Student: The target is SsrA-binding protein from a Rickettsiales bacterium: MSKLNSKIFQNRKAKYNFQIFEKYEAGIVLNGNEVRSIRDGKVVLDNAYGIIKTNEIWVLNLFIDLKNYKKDFNESNNTRPKKLLLNRKEIEKIALKIKNNGMTMVPLNLHFNKKGKIKIDIGISKGRKKSDLRDYKKDQDWKRQKQRIAKDL

The starting minibinder is: DEEEREAKLKEAREILEQTMQFMRNQAQFYLQDLKEDGGEGSEEELRAFIAQLASMLSNLKSFVSSILNESSDDDEDDDDDDDDDDDDD

Modelled complex:
Amino acid sequence: MSKLNSKIFQNRKAKYNFQIFEKYEAGIVLNGNEVRSIRDGKVVLDNAYGIIKTNEIWVLNLFIDLKNYKKDFNESNNTRPKKLLLNRKEIEKIALKIKNNGMTMVPLNLHFNKKGKIKIDIGISKGRKKSDLRDYKKDQDWKRQKQRIAKDL
Amino acid sequence: DEEEREAKLKEAREILEQTMQFMRNQAQFYLQDLKEDGGEGSEEELRAFIAQLASMLSNLKSFVSSILNESSDDDEDDDDDDDDDDDDD
């Protein structure tokens, strides 16, 4: 039970690609092999996004490498849709923002709560404007972030 | 029956719209980044970006197909398995 509660798996491109207006913490429905792979750091958030399906929130294209678990291994299983657990008021609020304002949902990170359960932070977002991107690049923090992302992957 | 099918089609279109909005943002960002970096876009970066888009479309297709082919609630029977059972207090 070493350092599970201290691990955070960041979507490092999210703040670069998107303006985040609100953040929600959600549970996520996973099977046991997915949990083990996440604990081993075999997860990629960079291309994942959230959608609304019949008053439920799902995350698509969240990559969890299941190669070491041959019974579960199928290339489509690595990115199977994953249901999020939020209370109904939160889901209804998010749904209105998505419908009315044309916003998107972007996973920001995966982390562990005090009980060791995997949680996901979802940002309610819009794409970044060109001028905001230009300012971010000029700080040279972008190059440092790029190096850290490559080192952590 | 036709009402259920139309509801599923509406849901699929909404999911398509949400996915297209996300993909549009990603594409705009890739193309703008390429333009600003003085043409240093490599074949490797282009192939990776195209693979990203292909992955999104494949997952969208699978998810939408699941919605359009549902005639019953097939998802409710497995929500309570194993590790997502770490007890709520």
């Amino acid at each position: 039970m070493s350092k599970l509660n201290s691990k955070i798996f960041q979507n490092r491109k999210a703040k670069y690609n998107f303006q985040i207006f609100e953040k929600y913490e959600a549970g996520i429905v996973l099977n046991g092999n997915e949990v083990r792979s996440i604990r081993d750091g075999k997860v990629v958030l960079d291309n994942a996004y959230g959608i609304i399906k019949t008053n439920e929130i799902w995350v698509l294209n969240l990559f969890i490498d299941l190669k070491n678990y041959k019974k579960d291994f199928n290339e489509s299983n690595n990115t199977r849709p994953k249901k999020l657990l939020l209370n109904r008021k939160e889901i209804e609020k998010i749904a209105l923002k998505i419908k009315n304002n044309g916003m998107t949902m972007v996973p920001l990170n995966l982390h562990f709560n005090k009980k060791g359960k995997i949680k996901i932070d979802i940002g309610i977002s819009k794409g970044r404007k060109k001028s905001d991107l230009r300012d971010y690049k000029k700080d040279q923090d972008w190059k440092r972030q790029k190096q850290r992302i490559a080192k952590d992957l | 029956d036709e009402e259920e099918r139309e509801a599923k089609l509406k849901e699929a279109r909404e999911i398509l719209e949400q996915t297209m909005q996300f993909m549009r943002n990603q594409a705009q960002f890739y193309l703008q980044d390429l333009k600003e970096d003085g043409g240093e876009g490599s074949e490797e970066e282009l192939r990776a970006f195209i693979a990203q888009l292909a992955s999104m479309l494949s997952n969208l297709k699978s998810f939408v197909s699941s919605i359009l082919n549902e005639s019953s609630d097939d998802d409710e029977d497995d929500d309570d398995d194993d590790d997502d059972d770490d007890d709520d207090d």

Tutor: Every structure and binding outcome here is computed, not measured.

Student: Would the E14→R/M56→F mutant bind better or worse than the starting design?

Tutor: Far worse, by prediction. The binder's E14, in helix 1, only grazes target K99, while its M56, in helix 2, rests against target Y49. A rigid phenyl ring may crowd that tyrosine, but the mutant has no reliable pose to show which replacement matters.

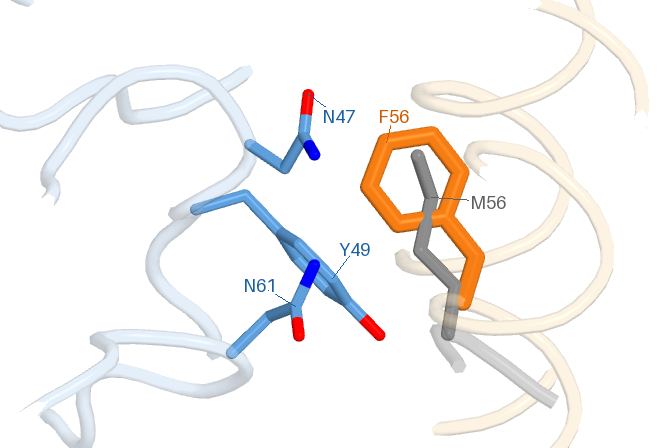
M56→F near target N47, Y49 and N61, with the old side chain gray, the new one orange and target residues blue. The close-ups each come from a single predicted structure, whose polar contacts are dashed; a bond that most other predictions lack is treated as absent in the text.

Student: True or false: with F22→L/D33→P, the binder no longer binds as well as the starting design.

Tutor: True; predicted binding falls sharply, and no dependable pose emerges. In helix 1, F22 lies against target F18, N47 and Y49, and D33 forms a salt bridge with target K137. Leucine offers less flat surface, and proline removes the charge and may distort the helix.

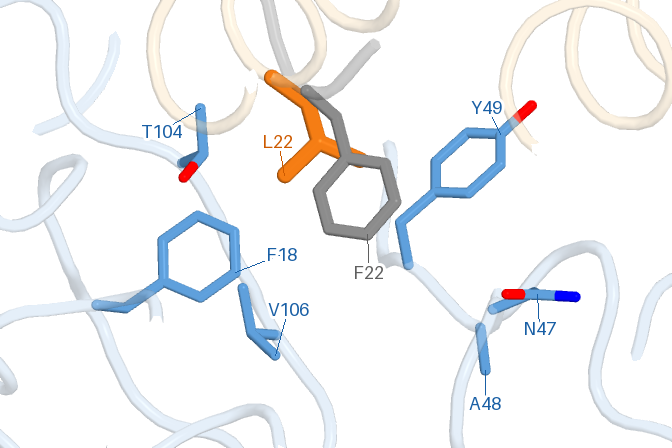
F22→L among target F18, N47, Y49 and V106.

Student: What would you expect from D87→E/D89→E?

Tutor: Expect roughly unchanged binding. The pose shifts, but these positions in the binder's acidic tail keep their charge and make no lasting target contact before or after.

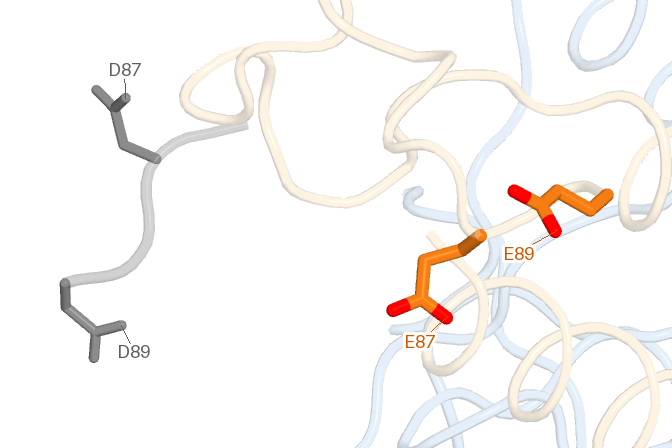
D87→E/D89→E, with the old binder overlaid on the new pose and no target residue close enough to draw.

Student: Is the Q26→P/D86→G mutant a better binder?

Tutor: No, it is predicted to be much poorer, with no trustworthy pose. Q26 hydrogen-bonds to target N17, whereas D86 is free in the tail. Proline within helix 1 is the likelier cause, since it cannot donate the backbone hydrogen bond a helix needs.

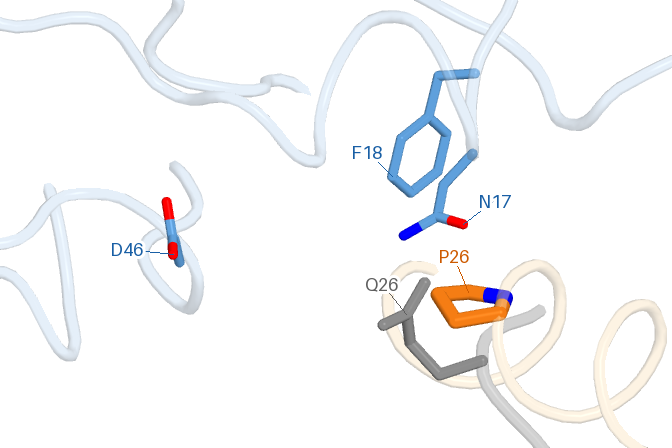
Q26→P near target N17, F18 and D46.

Student: Would Q52→K/D88→N/D89→Q bind better or worse?

Tutor: Neither; the prediction is about the same. In helix 2, K52 still touches target N47 but lacks the glutamine's hydrogen bond. The pose shifts and the binder's Q26 loses its bond to target N17, so neither bond seems essential. The tail positions stay unengaged.

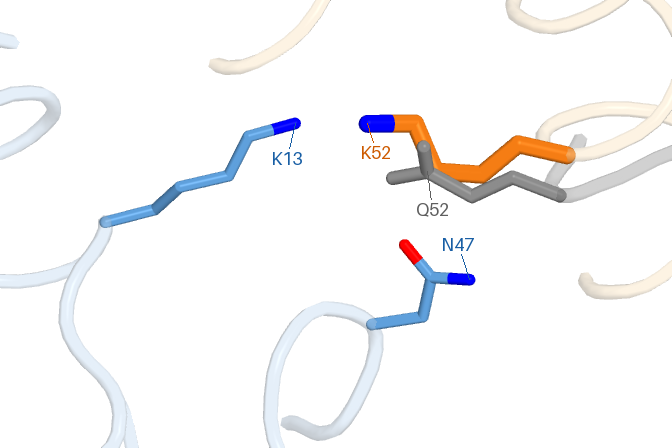
Q52→K near target K13 and N47.

Student: True or false: F22→L/D84→Q weakens binding.

Tutor: True; modelled binding is far weaker, again without a reliable pose. D84 has no stable target contact, and both mutants containing F22→L fare badly. I infer that the ring matters between target F18 and Y49, though the replacement never appears alone.

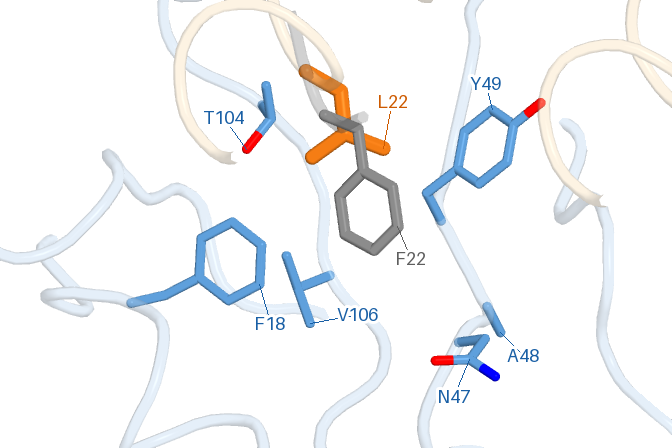
F22→L beside target F18, A48, Y49 and T104.

Student: What should I expect from D86→E/D87→N?

Tutor: Expect little change in binding. The pose moves, but neither tail position engages the target with either side chain. We keep the starting design.

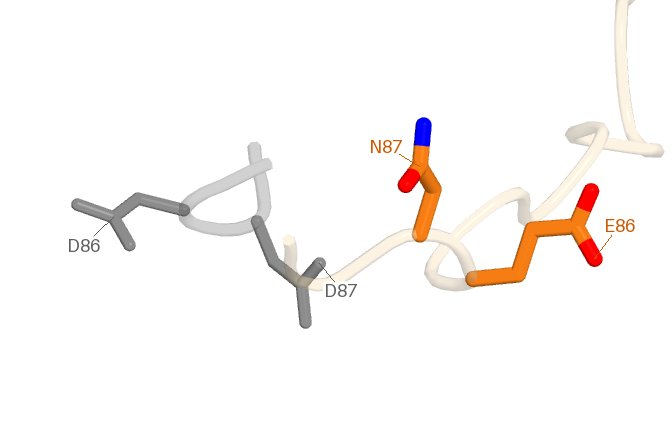
D86→E/D87→N, with the old binder laid over the new pose and no target residue within drawing range.

Student: Is the Q21→R/M56→I version a better binder?

Tutor: Yes, by prediction, and it becomes the working design. In helix 1, R21 keeps the glutamine's hydrogen bond to the backbone of target G102, and its longer side chain also lies against that loop residue. I56 covers target Y49 as methionine does. The binder's N59 trades a side-chain bond to target N61 for backbone bonds to N61 and T79. A snugger fit may explain the gain, but neither replacement can take sole credit.

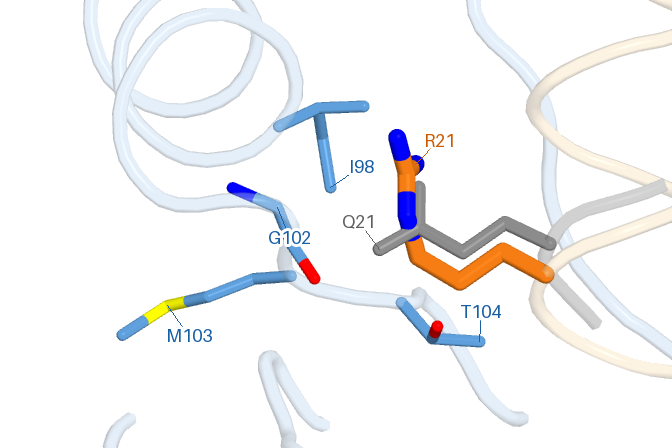
Q21→R near target I98, G102, M103 and T104.

Student: Would Q26→N/D37→E/F63→Y bind better or worse than the working design?

Tutor: Worse, the prediction says. N26 adds a hydrogen bond to target N17, and the previously free position 37 gains a salt bridge to target R144. In helix 2, however, F63 nestles among target I51, K53, W58, L60 and P81; tyrosine bonds to K53 but loses W58. The binder's Q18 also leaves target I98. The new polar contacts apparently don't repay the lost packing.

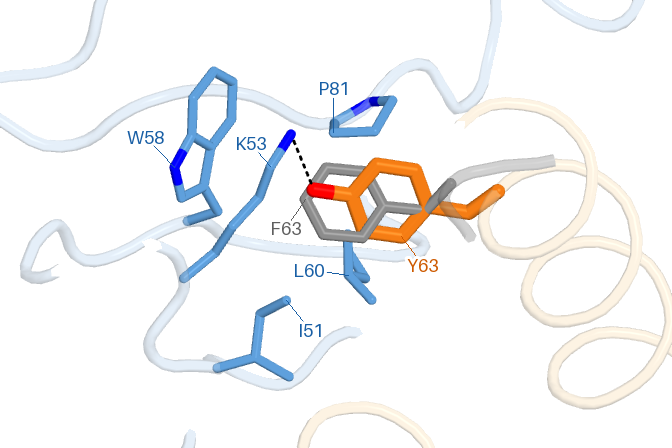
F63→Y among target I51, K53, W58, L60 and P81.

Student: True or false: R21→V/F29→W/F63→H binds less well than the working design.

Tutor: True; the predicted loss is large, and the pose shifts. V21 cannot make arginine's bond to target G102. In helix 1, W29 trades packing on target N17, G127 and L133 for packing and a backbone bond at R128. The smaller, more polar H63 keeps only target P81 from its pocket. Any of these could contribute.

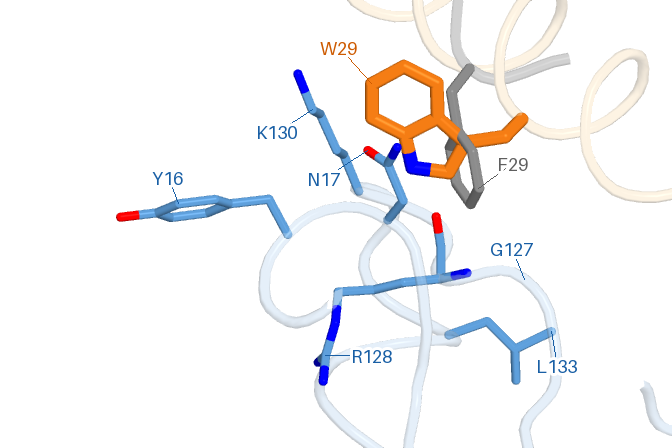
F29→W near target N17, G127, R128 and L133.

Student: What would you expect from F29→Y/D37→G/Q52→H?

Tutor: Expect weaker binding. Y29 keeps target N17 but loses G127 and L133, perhaps because its hydroxyl fits poorly there. Position 37 stays out of contact, though glycine may loosen helix 1. H52 adds a hydrogen bond to its existing contact with target N47, without rescuing the mutant.

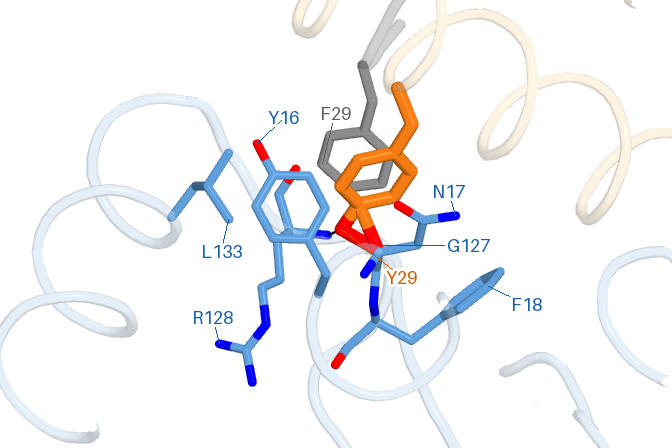
F29→Y near target N17, F18, G127 and L133.

Student: Does Q32→N/N59→S make a better binder?

Tutor: Yes, it is predicted to bind better, and it becomes the working design. The contacts don't explain why. In helix 1, N32 gives up the glutamine's contact with target K130. In helix 2, S59 touches and hydrogen-bonds to target N61 but lets go of L60 and T79. Even the salt bridge from binder D33 to target K137 disappears, so it looks dispensable.

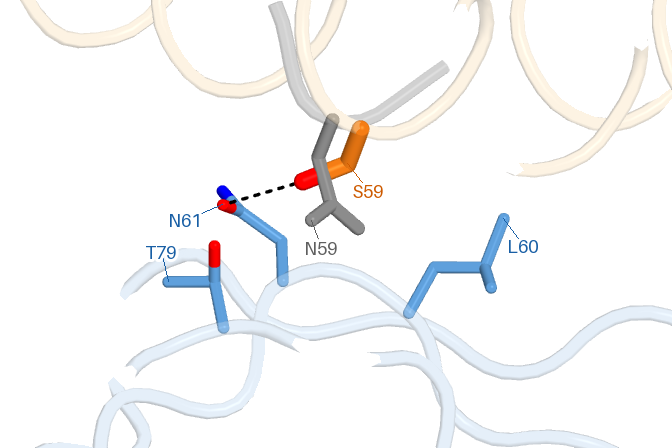
N59→S beside target L60, N61 and T79.

Student: Would I56→V/F63→L bind better or worse?

Tutor: Worse than the working design, as modelled. V56 still meets target Y49, but L63 keeps only target K53 and L60, losing I51, W58 and P81. The binder's Q18 again leaves target I98. Leucine probably underfills the pocket, although the shorter valine may also cost something.

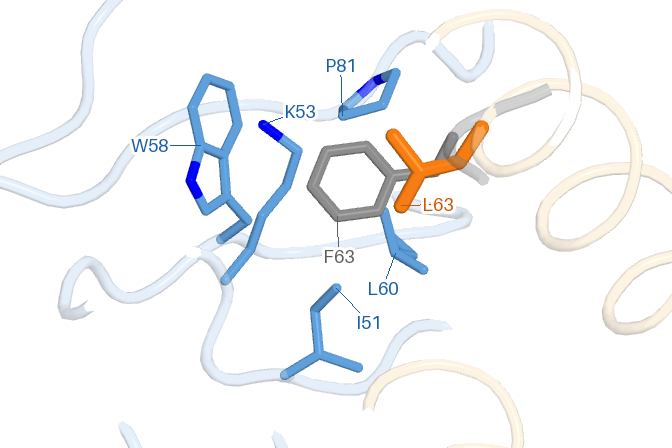
F63→L among target I51, K53, W58, L60 and P81.

Student: True or false: with N25→F/K35→A/L60→A, the binder no longer binds as well.

Tutor: False; predicted binding improves, and this becomes the working design. In helix 1, N25 touches only target F18, whereas phenylalanine also spreads across T104, K126 and G127 on the target's strands. Binder position 35 goes from no steady contact to brushing target K130, and position 60 stays marginal, near target Y49. R21 loses its bond to target G102. The added packing plausibly drives the gain, but the alanines may help too.

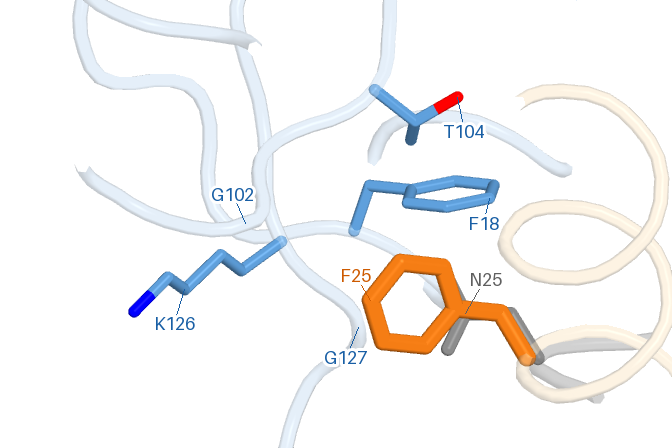
N25→F beside target F18, T104, K126 and G127.

Student: What would you expect from T19→S/D84→Y?

Tutor: Expect about the same binding, so the working design stays. In helix 1, serine preserves threonine's hydrogen bond and packing with target Y49, suggesting that the methyl group adds little. The binder's F22 picks up target A48, and tail position 84 remains unengaged.

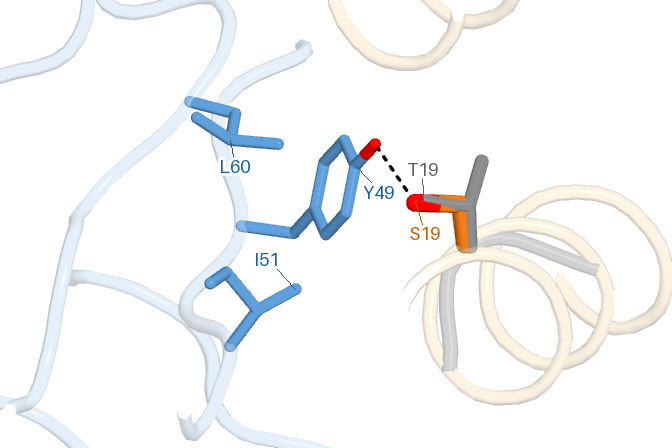
T19→S near target Y49, I51 and L60.

Student: Is the F22→S/A60→L mutant a better binder?

Tutor: No, it is predicted to be far poorer. Serine keeps target Y49 but loses F18, N47 and V106. The pose shifts, and the binder's F29 slides from target F18 and G127 to L133 and W142. Binder L60 just skims target Y49 and is present in the earlier working designs, so the missing ring is the likelier cause.

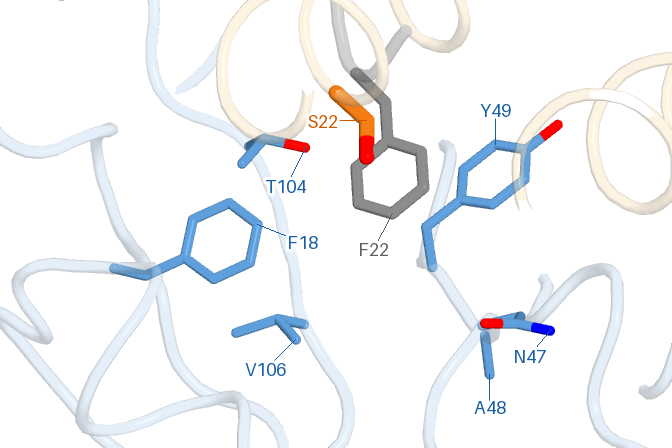
F22→S among target F18, N47, Y49 and V106.

Student: Would I15→F/R21→Y bind better or worse?

Tutor: Much worse, according to the prediction. In helix 1, I15 rests on target I51 and K53; phenylalanine keeps I51 but swaps K53 for L60. Y21 still touches target G102 but lacks the bond that arginine now makes to the backbone of target M103. The binder's F29 also loses target F18 and G127, so the bulky rings may be unseating the helix.

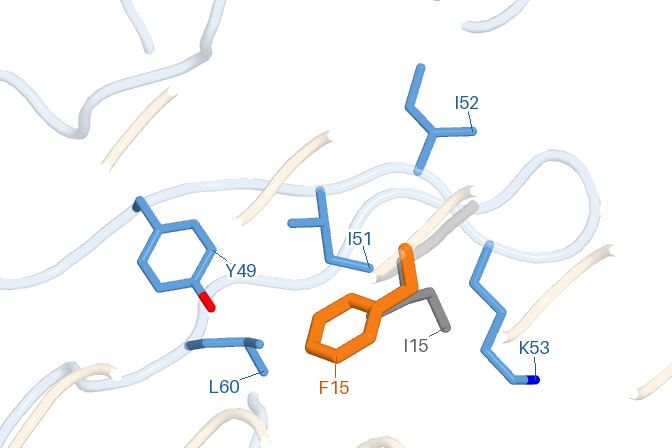
I15→F near target Y49, I51, K53 and L60.

Student: Which design comes out best overall?

Tutor: The one carrying Q21→R/N25→F/Q32→N/K35→A/M56→I/N59→S/L60→A. Its modelled interface is confident, and it is predicted to bind far better than the start.

Its sequence is: DEEEREAKLKEAREILEQTMRFMRFQAQFYLNDLAEDGGEGSEEELRAFIAQLASILSSAKSFVSSILNESSDDDEDDDDDDDDDDDDD

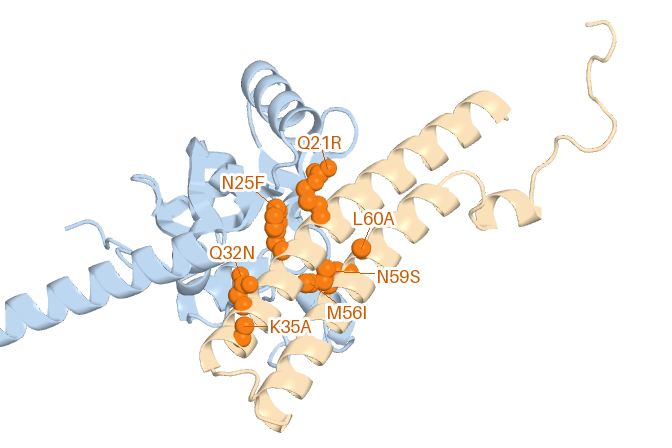
The final complex, with the target pale blue, the binder pale orange and side chains that differ from the start as orange spheres.

Student: So what does this target want from a binder?

Tutor: The predictions favor phenylalanines at binder positions 22, 25 and 29, gathered around target F18, and another at 63, filling the pocket lined by target I51, K53, W58, L60 and P81. They favor isoleucine at 15 against target I51, and at 56 against target Y49.

Around that packing, the preferred polar residues are arginine at 21, reaching the backbone of the target's G102 loop, threonine or serine at 19 for target Y49, and serine at 59 for target N61. The binder's E11 and Q18 also hydrogen-bond to target T54 and I52, though no mutant probes them.

Since replacements always come in groups, these preferences are inferences. They argue against proline in helix 1, shrinking F22, replacing F29 or F63, putting rings at 15, 21 or 56, and trading packing for extra hydrogen bonds or salt bridges. Changes confined to the acidic tail make little predicted difference.